Scientist: The target is a DUF3562 domain-containing protein from Cupriavidus, possibly just one domain of it: MKHDSDEGRELEIRNVLINKWDPIGIKDVPEARDEYDSYIPAILELIERGADLDVLSSYLVWVEAERIGLPVRLAIAKEVANELLTHNRSH

The starting binder is a nanobody: QVQLQESGGGLVQAGGSLRLSCTVSGRDLGAVATGWFRQAAGKGREFVAAMELFNDTTYHTDSVKGRFTISKDSAKNTMYLQMNSLKPEDTAVYYCAHSSRLRGLNRPETYDNWGQGTQVTVSS

Here is the predicted structure of the unmutated complex.
């Protein structure tokens, strides 16, 4: 099964989510490296529509609170969103 | 297993109001948007309204804009469609649905989980 260029972008986003965001604390668990994969499509679509830092960080904190059920970490979410935008924004 | 169930349909006179509810049993962890569609007899499913779940962004088809309002109550795991100033042409089966995508929310194929529908009939 072949994918186009989206597979490379998905892997880059996965690595940022695991190494920089990691709300569950699983970055050193090799068997769990796909734990955040379900959030990648929405992140890509937000970046593609031109979401700014505030919008993308709002998505990450919403996932923390509403999907995972953890305390919100806004400062970390902003740092992660900024890295995602810097490496993936198309201009 | 995730199941969506609509309620609140019925018979109403033109100019009246109805509030449809969509209750989700289980947790649809992939869902990032919700939508309402309707299907009149002999027609395909028509987009009515959608909402992105992480923010307040909403979308409405032109024919319902200003009359219908989509909303949610996360504590009750319920979405709503408030329908005001109803017209006979609003008569249809109304369906709620969840999407794991944020793009193409006006298209039925974007949605992964669907309710069974509730009948709304608007009489003259």
């Amino acid at each position: 099964m072949k994918h186009d260029s989206d597979e490379g972008r998905e892997l880059e986003i996965r690595n940022v989510l695991i190494n920089k965001w990691d709300p569950i604390g699983i970055k050193d668990v090799p068997e769990a490296r796909d734990e955040y994969d379900s959030y990648i499509p929405a992140i890509l679509e937000l970046i593609e529509r031109g979401a700014d830092l505030d919008v993308l960080s709002s998505y990450l904190v919403w996932v923390e609170a509403e999907r995972i059920g953890l305390p919100v970490r806004l400062a970390i979410a902003k740092e992660v969103a900024n890295e995602l935008l810097t490496h993936n924004r198309s201009h | 297993q995730v199941q969506l169930q609509e309620s609140g349909g019925g018979l109403v006179q033109a100019g009246g109001s109805l509030r449809l509810s969509c209750t989700v049993s289980g947790r649809d962890l992939g869902a990032v948007a919700t939508g309402w569609f309707r299907q009149a007899a002999g027609k395909g499913r028509e987009f009515v309204a959608a909402m992105e779940l992480f923010n307040d962004t909403t979308y409405h088809t032109d024919s319902v804009k200003g009359r219908f309002t989509i909303s949610k109550d996360s504590a009750k795991n319920t979405m709503y469609l408030q329908m005001n100033s109803l017209k006979p042409e609003d008569t249809a089966v109304y369906y709620c649905a969840h999407s794991s995508r944020l793009r193409g929310l006006n298209r039925p194929e974007t949605y992964d989980n669907w309710g069974q529908g509730t009948q709304v009939t608007v009489s003259s």

Where does it sit?

Colleague: On a mostly helical surface, where the target's Ala42, Leu46, Val55, Tyr59 and Trp62 form a hydrophobic patch flanked by Glu35, Glu45, Glu48, Arg49 and Arg67. Numbering is sequential along each chain, with no antibody scheme. All structures and binding outcomes here are computed rather than measured.

Scientist: Does Val32→Ile, in the binder's CDR1, tend to improve or spoil binding?

Colleague: It is predicted to spoil it badly. Val32 only grazes the target's Ala42 and Tyr59. The isoleucine mutant has no reliable pose, so contacts cannot tell us why.

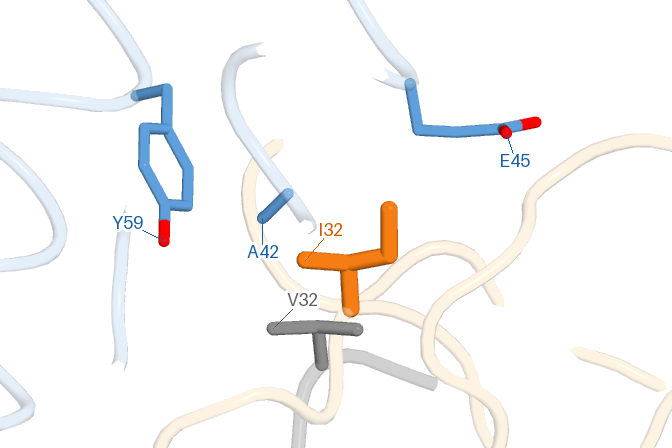
Val32→Ile near target Ala42, Glu45 and Tyr59, with the old side chain gray, the new one orange and target residues blue. Here and below, any dashes link polar atoms that lie close in one sampled model; the text goes by what most predictions agree on, which may be fewer bonds.

Scientist: Is Val32→Asn expected to keep, gain or lose binding?

Colleague: It is likely to gain, and becomes the running best. Asparagine rests against the target's Tyr59 and hydrogen-bonds to it, which valine's side chain cannot do. A small polar group seems to suit this spot.

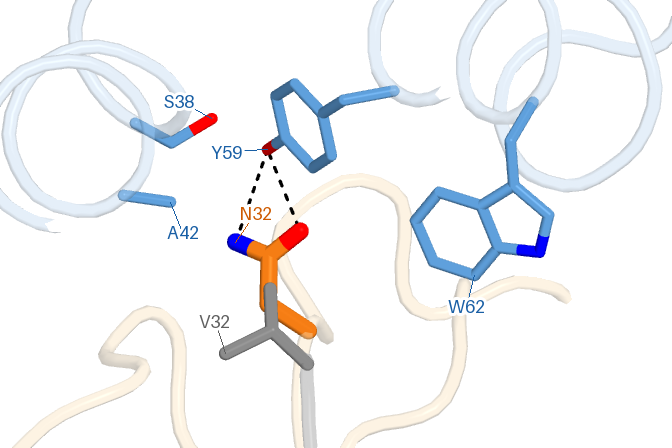
Val32→Asn with target Ser38, Ala42, Tyr59 and Trp62.

Scientist: Does Glu52→Ile, in CDR2, improve or worsen binding?

Colleague: It worsens predicted binding sharply. Glu52 forms a salt bridge with the target's Arg49, which isoleucine only brushes. Losing the charge pair is the probable cause.

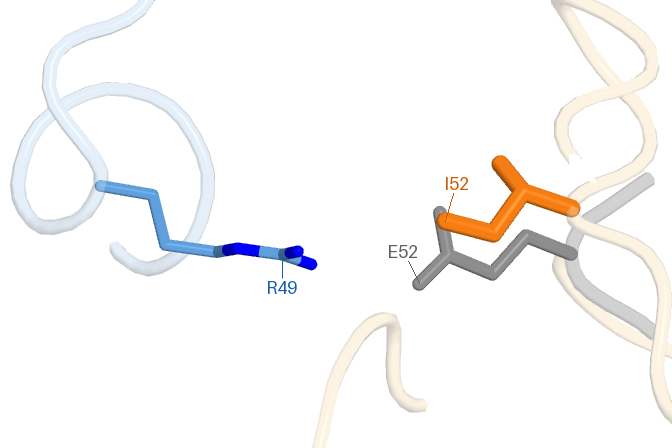
Glu52→Ile with target Arg49.

Scientist: With Leu29→Phe + Phe54→Pro, would the complex be more or less stable?

Colleague: Much less stable, by prediction, with no trustworthy pose. In the running best, Leu29's backbone hydrogen-bonds to the target's Tyr39, and Phe54 lies against its Leu46, Val55, Tyr59 and Trp62. Proline could remove that packing and distort CDR2, but neither mutation can be blamed alone.

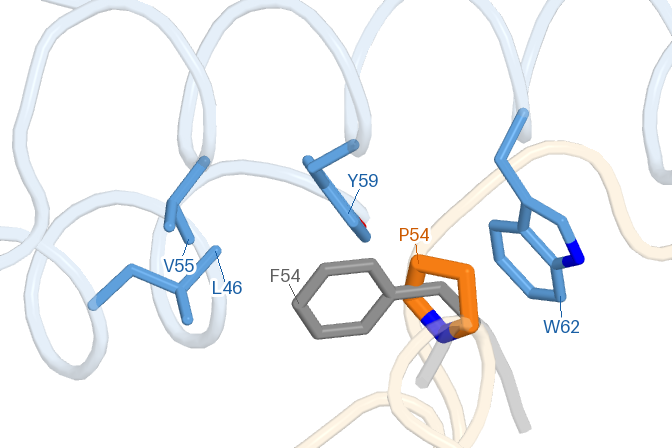
Phe54→Pro, laid onto the earlier design's pose, with target Leu46, Val55, Tyr59 and Trp62.

Scientist: Does Phe54→Leu cost us anything?

Colleague: Yes, a large loss of binding is predicted. Leucine keeps the target's Tyr59 and Trp62 but misses Leu46 and Val55. Its short, branched shape may fit the patch poorly.

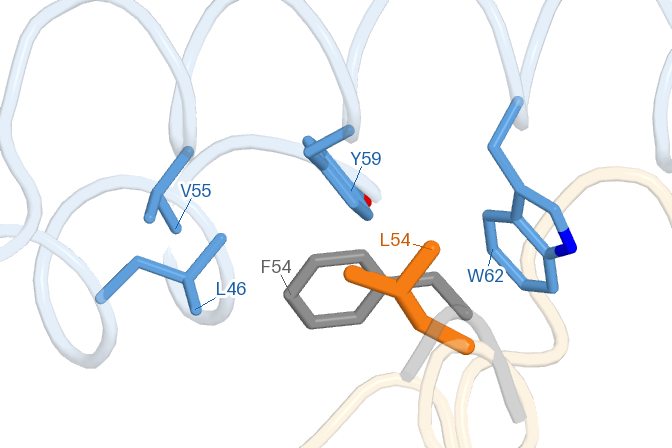
Phe54→Leu with target Leu46, Val55, Tyr59 and Trp62.

Scientist: Does Leu29→Arg tend to help or harm binding?

Colleague: It is predicted to help, and joins Asn32 in the running best. Arginine keeps the backbone hydrogen bond to the target's Tyr39 and adds a salt bridge to Glu35, plausibly the source of the gain. The binder's Asp28 also picks up a backbone hydrogen bond to target Arg67.

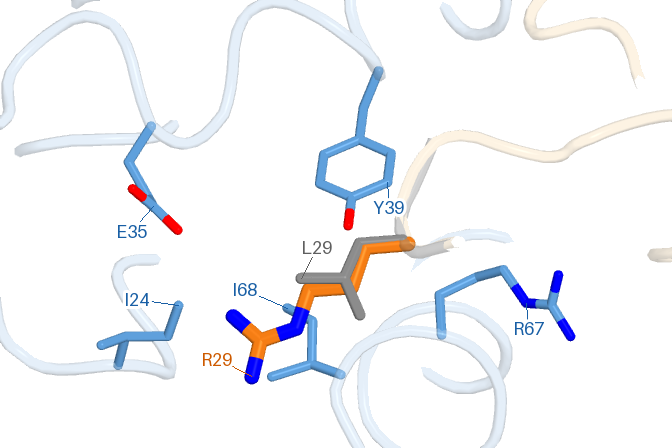
Leu29→Arg with target Ile24, Glu35, Tyr39, Arg67 and Ile68.

Scientist: Should Phe54→Met keep, gain or lose binding?

Colleague: It is likely to keep it, so Phe54 stays. Like leucine, methionine retains only the target's Tyr59 and Trp62, so those contacts don't explain their different outcomes. Flexibility may help, or the presence of Arg29, which here also reaches target Ile68 while Asp28 loses its bond.

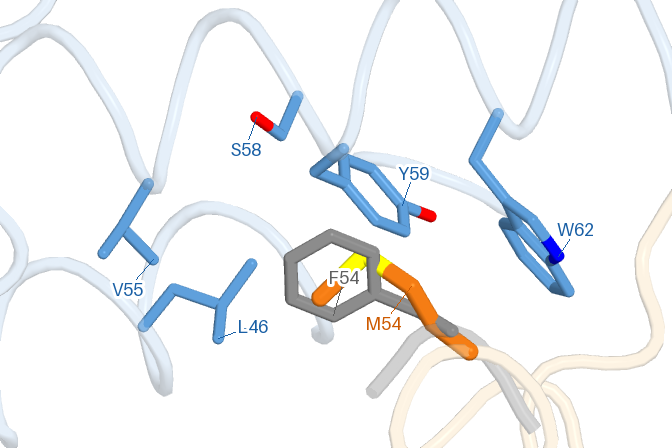
Phe54→Met with target Leu46, Val55, Ser58, Tyr59 and Trp62.

Scientist: Is binding better or worse with Arg101→His, in CDR3?

Colleague: Neither; it looks neutral in the prediction, and Arg101 stays. Histidine still touches the target's Pro41 and replaces the Glu45 salt bridge with packing and a hydrogen bond. The binder's Asn32 adds contacts with target Ser38 and Ala42. A full charge at 101 seems optional.

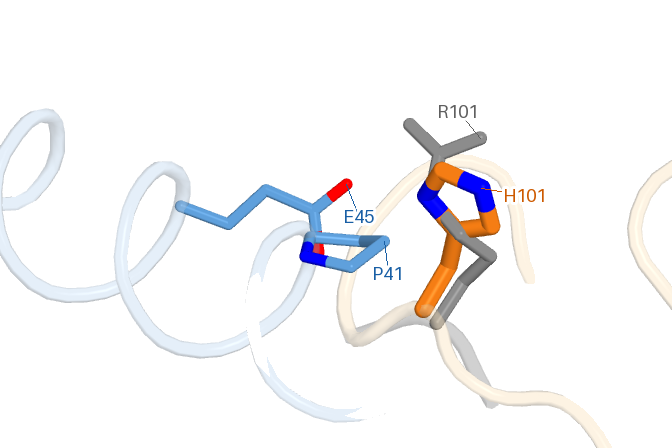
Arg101→His with target Pro41 and Glu45.

Scientist: Would Arg103→Tyr make the complex more or less stable?

Colleague: Less stable, as modelled. Both side chains lie against the target's Glu45, but only arginine forms a salt bridge with Glu48. That loss may contribute, as may a bulky ring sitting poorly beside two acids.

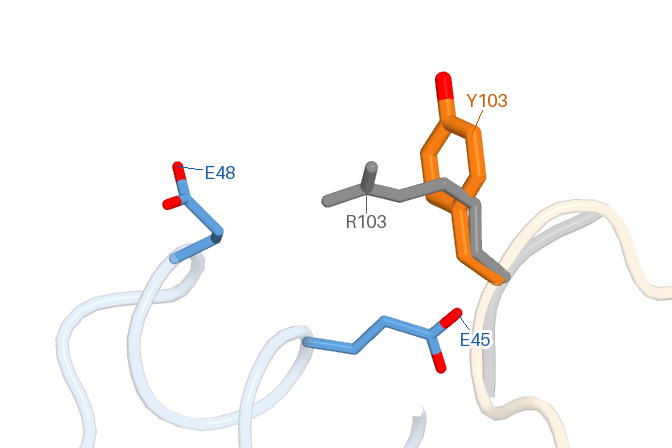
Arg103→Tyr with target Glu45 and Glu48.

Scientist: Is there any cost to Asn32→Ile?

Colleague: Yes, predicted binding falls steeply. Isoleucine touches the target's Ala42 and Tyr59 but cannot hydrogen-bond to the tyrosine. The binder's Arg29 also loses target Tyr39, and Arg101 loses Pro41 and its Glu45 salt bridge, suggesting that the disturbance spreads.

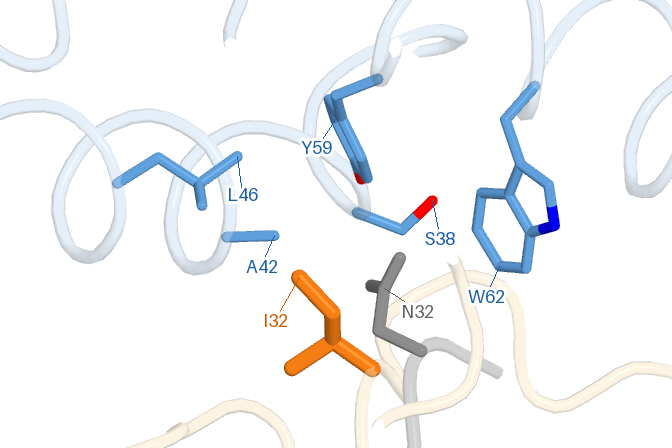
Asn32→Ile with target Ser38, Ala42, Leu46, Tyr59 and Trp62.

Scientist: Does Phe54→Trp tend to improve or spoil binding?

Colleague: It seems to do neither in the model, so we keep Phe54. Tryptophan covers the same hydrophobic patch and reaches the target's Ser58, while the binder's Leu53 gains a backbone hydrogen bond to target Trp62. There is apparently room for a larger ring, but no reward.

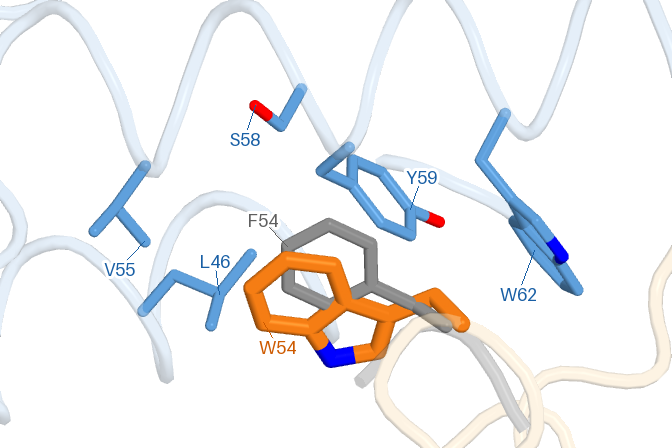
Phe54→Trp with target Leu46, Val55, Ser58, Tyr59 and Trp62.

Scientist: Is Arg27→His + Arg103→His expected to keep, gain or lose binding?

Colleague: It is likely to keep it, and the running best stands. Position 27 lets go of the target's Arg67 and Ile68, while 103 loses the Glu48 salt bridge and hardly reaches Glu45. The binder's Arg101 and Leu102 lose bonds to Glu45 too. The contacts don't explain this tolerance, but the Glu48 bridge appears not to be essential.

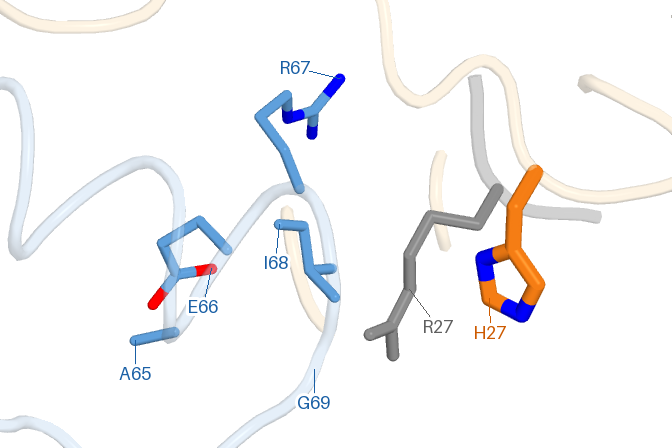
Arg27→His with target Ala65, Glu66, Arg67, Ile68 and Gly69.

Scientist: Does Asn32→Tyr improve or worsen things?

Colleague: It greatly worsens predicted binding. Tyrosine still hydrogen-bonds to the target's Tyr59, and adds Ala42 packing and a bond to Arg67. However, the binder's Arg29 trades target Glu35 and Tyr39 for Arg67, and Asp28 loses its bond. The ring probably pushes CDR1 out of place.

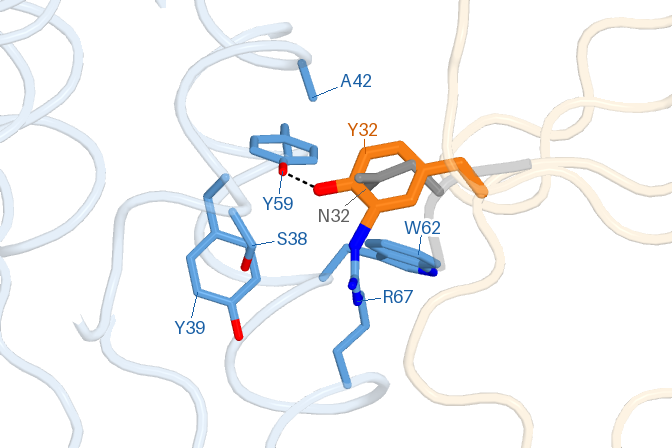
Asn32→Tyr with target Ser38, Tyr39, Ala42, Tyr59, Trp62 and Arg67.

Scientist: If Leu102→Ala went in, would the complex be more or less stable?

Colleague: Far less stable, the model predicts. Leu102 sits against the target's Ala42 and Leu46, with backbone hydrogen bonds to Glu45 and Arg49. Alanine merely touches Glu45, and the binder's Ala31 loses its backbone bond to target Arg67. Leucine's bulk probably anchors CDR3.

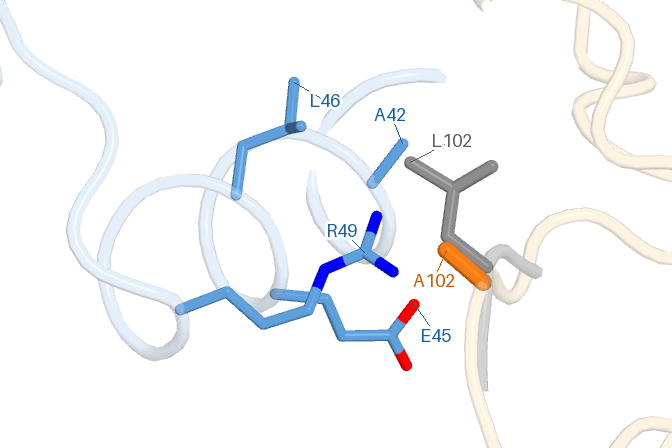
Leu102→Ala with target Ala42, Glu45, Leu46 and Arg49.

Scientist: Does Asn32→Phe cost us binding?

Colleague: Yes, a great deal in the prediction. The ring meets the target's Tyr39, Ala42, Tyr59 and Trp62, but the Tyr59 hydrogen bond goes, as do the binder's Asp28 and Arg29 backbone bonds and its Arg101 salt bridge. Extra packing seems not to repay the disruption.

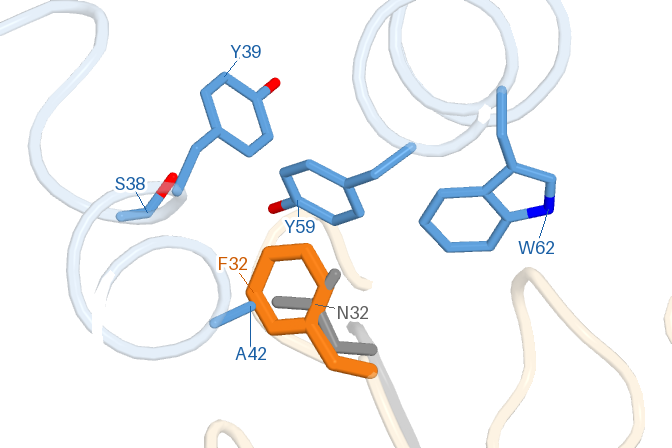
Asn32→Phe with target Ser38, Tyr39, Ala42, Tyr59 and Trp62.

Scientist: With Arg29 now present, does Glu52→Ile help or spoil binding?

Colleague: It is again predicted to spoil it severely. The salt bridge to the target's Arg49 disappears, and isoleucine finds no lasting partner. Arg29 apparently cannot compensate.

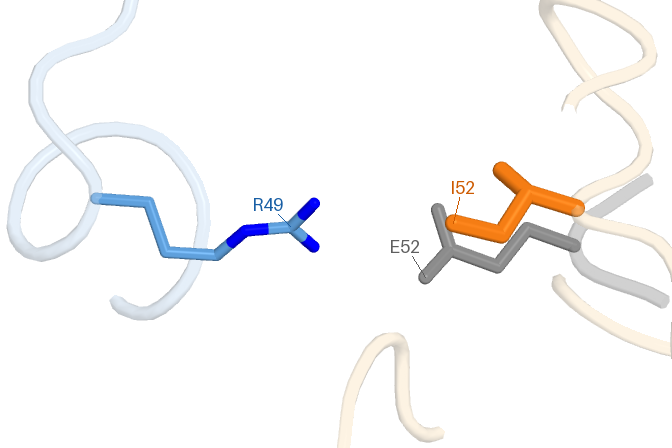
Glu52→Ile with target Arg49.

Scientist: Would Leu102→Glu keep, gain or lose binding?

Colleague: It is likely to lose heavily. Glutamate keeps the target's Ala42 but loses Leu46 and both backbone hydrogen bonds, and the binder's Ala31 again releases target Arg67. A carboxylate is probably unwelcome on a hydrophobic surface beside the target's Glu45.

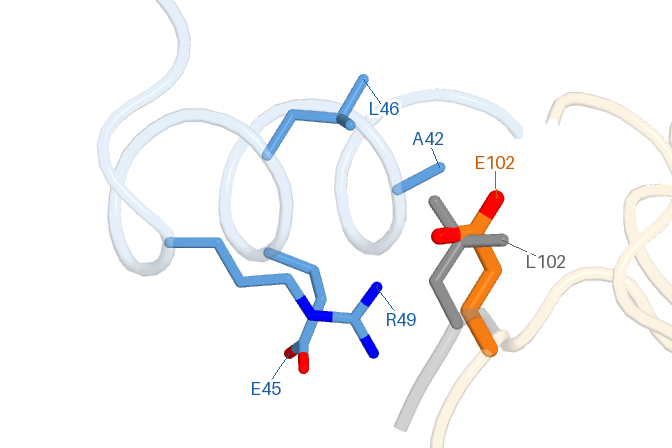
Leu102→Glu with target Ala42, Glu45, Leu46 and Arg49.

Scientist: Does Gly30→Asp + Asn32→Gln improve or worsen binding?

Colleague: It improves predicted binding and becomes the running best. Gly30 hardly reaches the target's Ser38, whereas aspartate rests on it and hydrogen-bonds to it. Glutamine keeps the Tyr59 hydrogen bond and extends to Ala42 and Trp62. The binder's Arg27 gains target Gly69, though Arg101 and Leu102 lose their bonds to Glu45. We cannot divide the credit between the mutations.

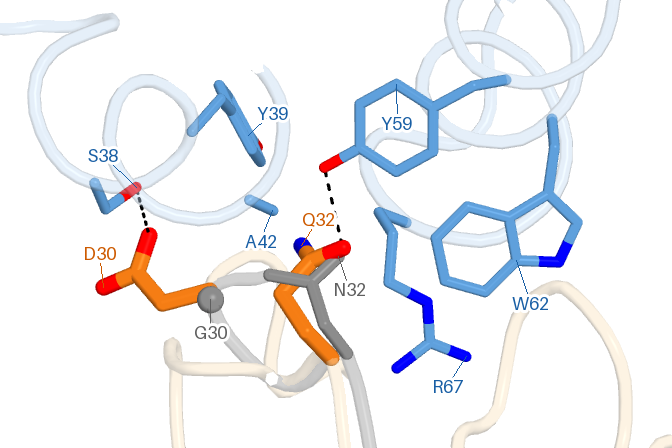
Gly30→Asp + Asn32→Gln with target Ser38, Tyr39, Ala42, Tyr59, Trp62 and Arg67.

Scientist: Which design is best overall?

Colleague: That last mutant, which differs from the start by Leu29→Arg + Gly30→Asp + Val32→Gln, all in CDR1. Its modelled interface is confident, and it is predicted to bind far better than the start: QVQLQESGGGLVQAGGSLRLSCTVSGRDRDAQATGWFRQAAGKGREFVAAMELFNDTTYHTDSVKGRFTISKDSAKNTMYLQMNSLKPEDTAVYYCAHSSRLRGLNRPETYDNWGQGTQVTVSS

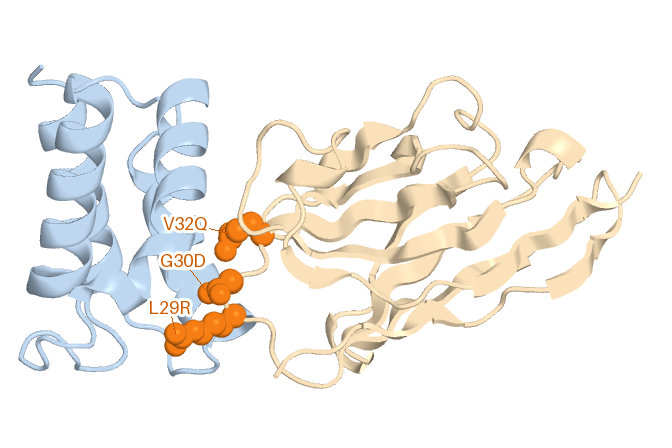
The final complex, with the target pale blue, the binder pale orange and the side chains that differ from the start as orange spheres.

Scientist: So what does this target want from a binder?

Colleague: The predictions favor a hydrophobic center with well-matched polar partners around it. Binder position 54 should cover the target's Tyr59 and Trp62 with phenylalanine, tryptophan or methionine. Leu102 should sit on target Ala42 and Leu46, and Glu52 should pair with target Arg49.

In CDR1, they favor arginine at 29 for the target's Glu35, and a slim amide at 32 to hydrogen-bond with Tyr59: asparagine, or glutamine together with Asp30 facing target Ser38. Histidine is tolerated at 101, and at 27 and 103 as a pair.

They argue against isoleucine or aromatic rings at 32, isoleucine at 52, leucine at 54, alanine or glutamate at 102, and, less strongly, tyrosine at 103. Added contacts seem to be worth little when they pull neighboring residues off the target.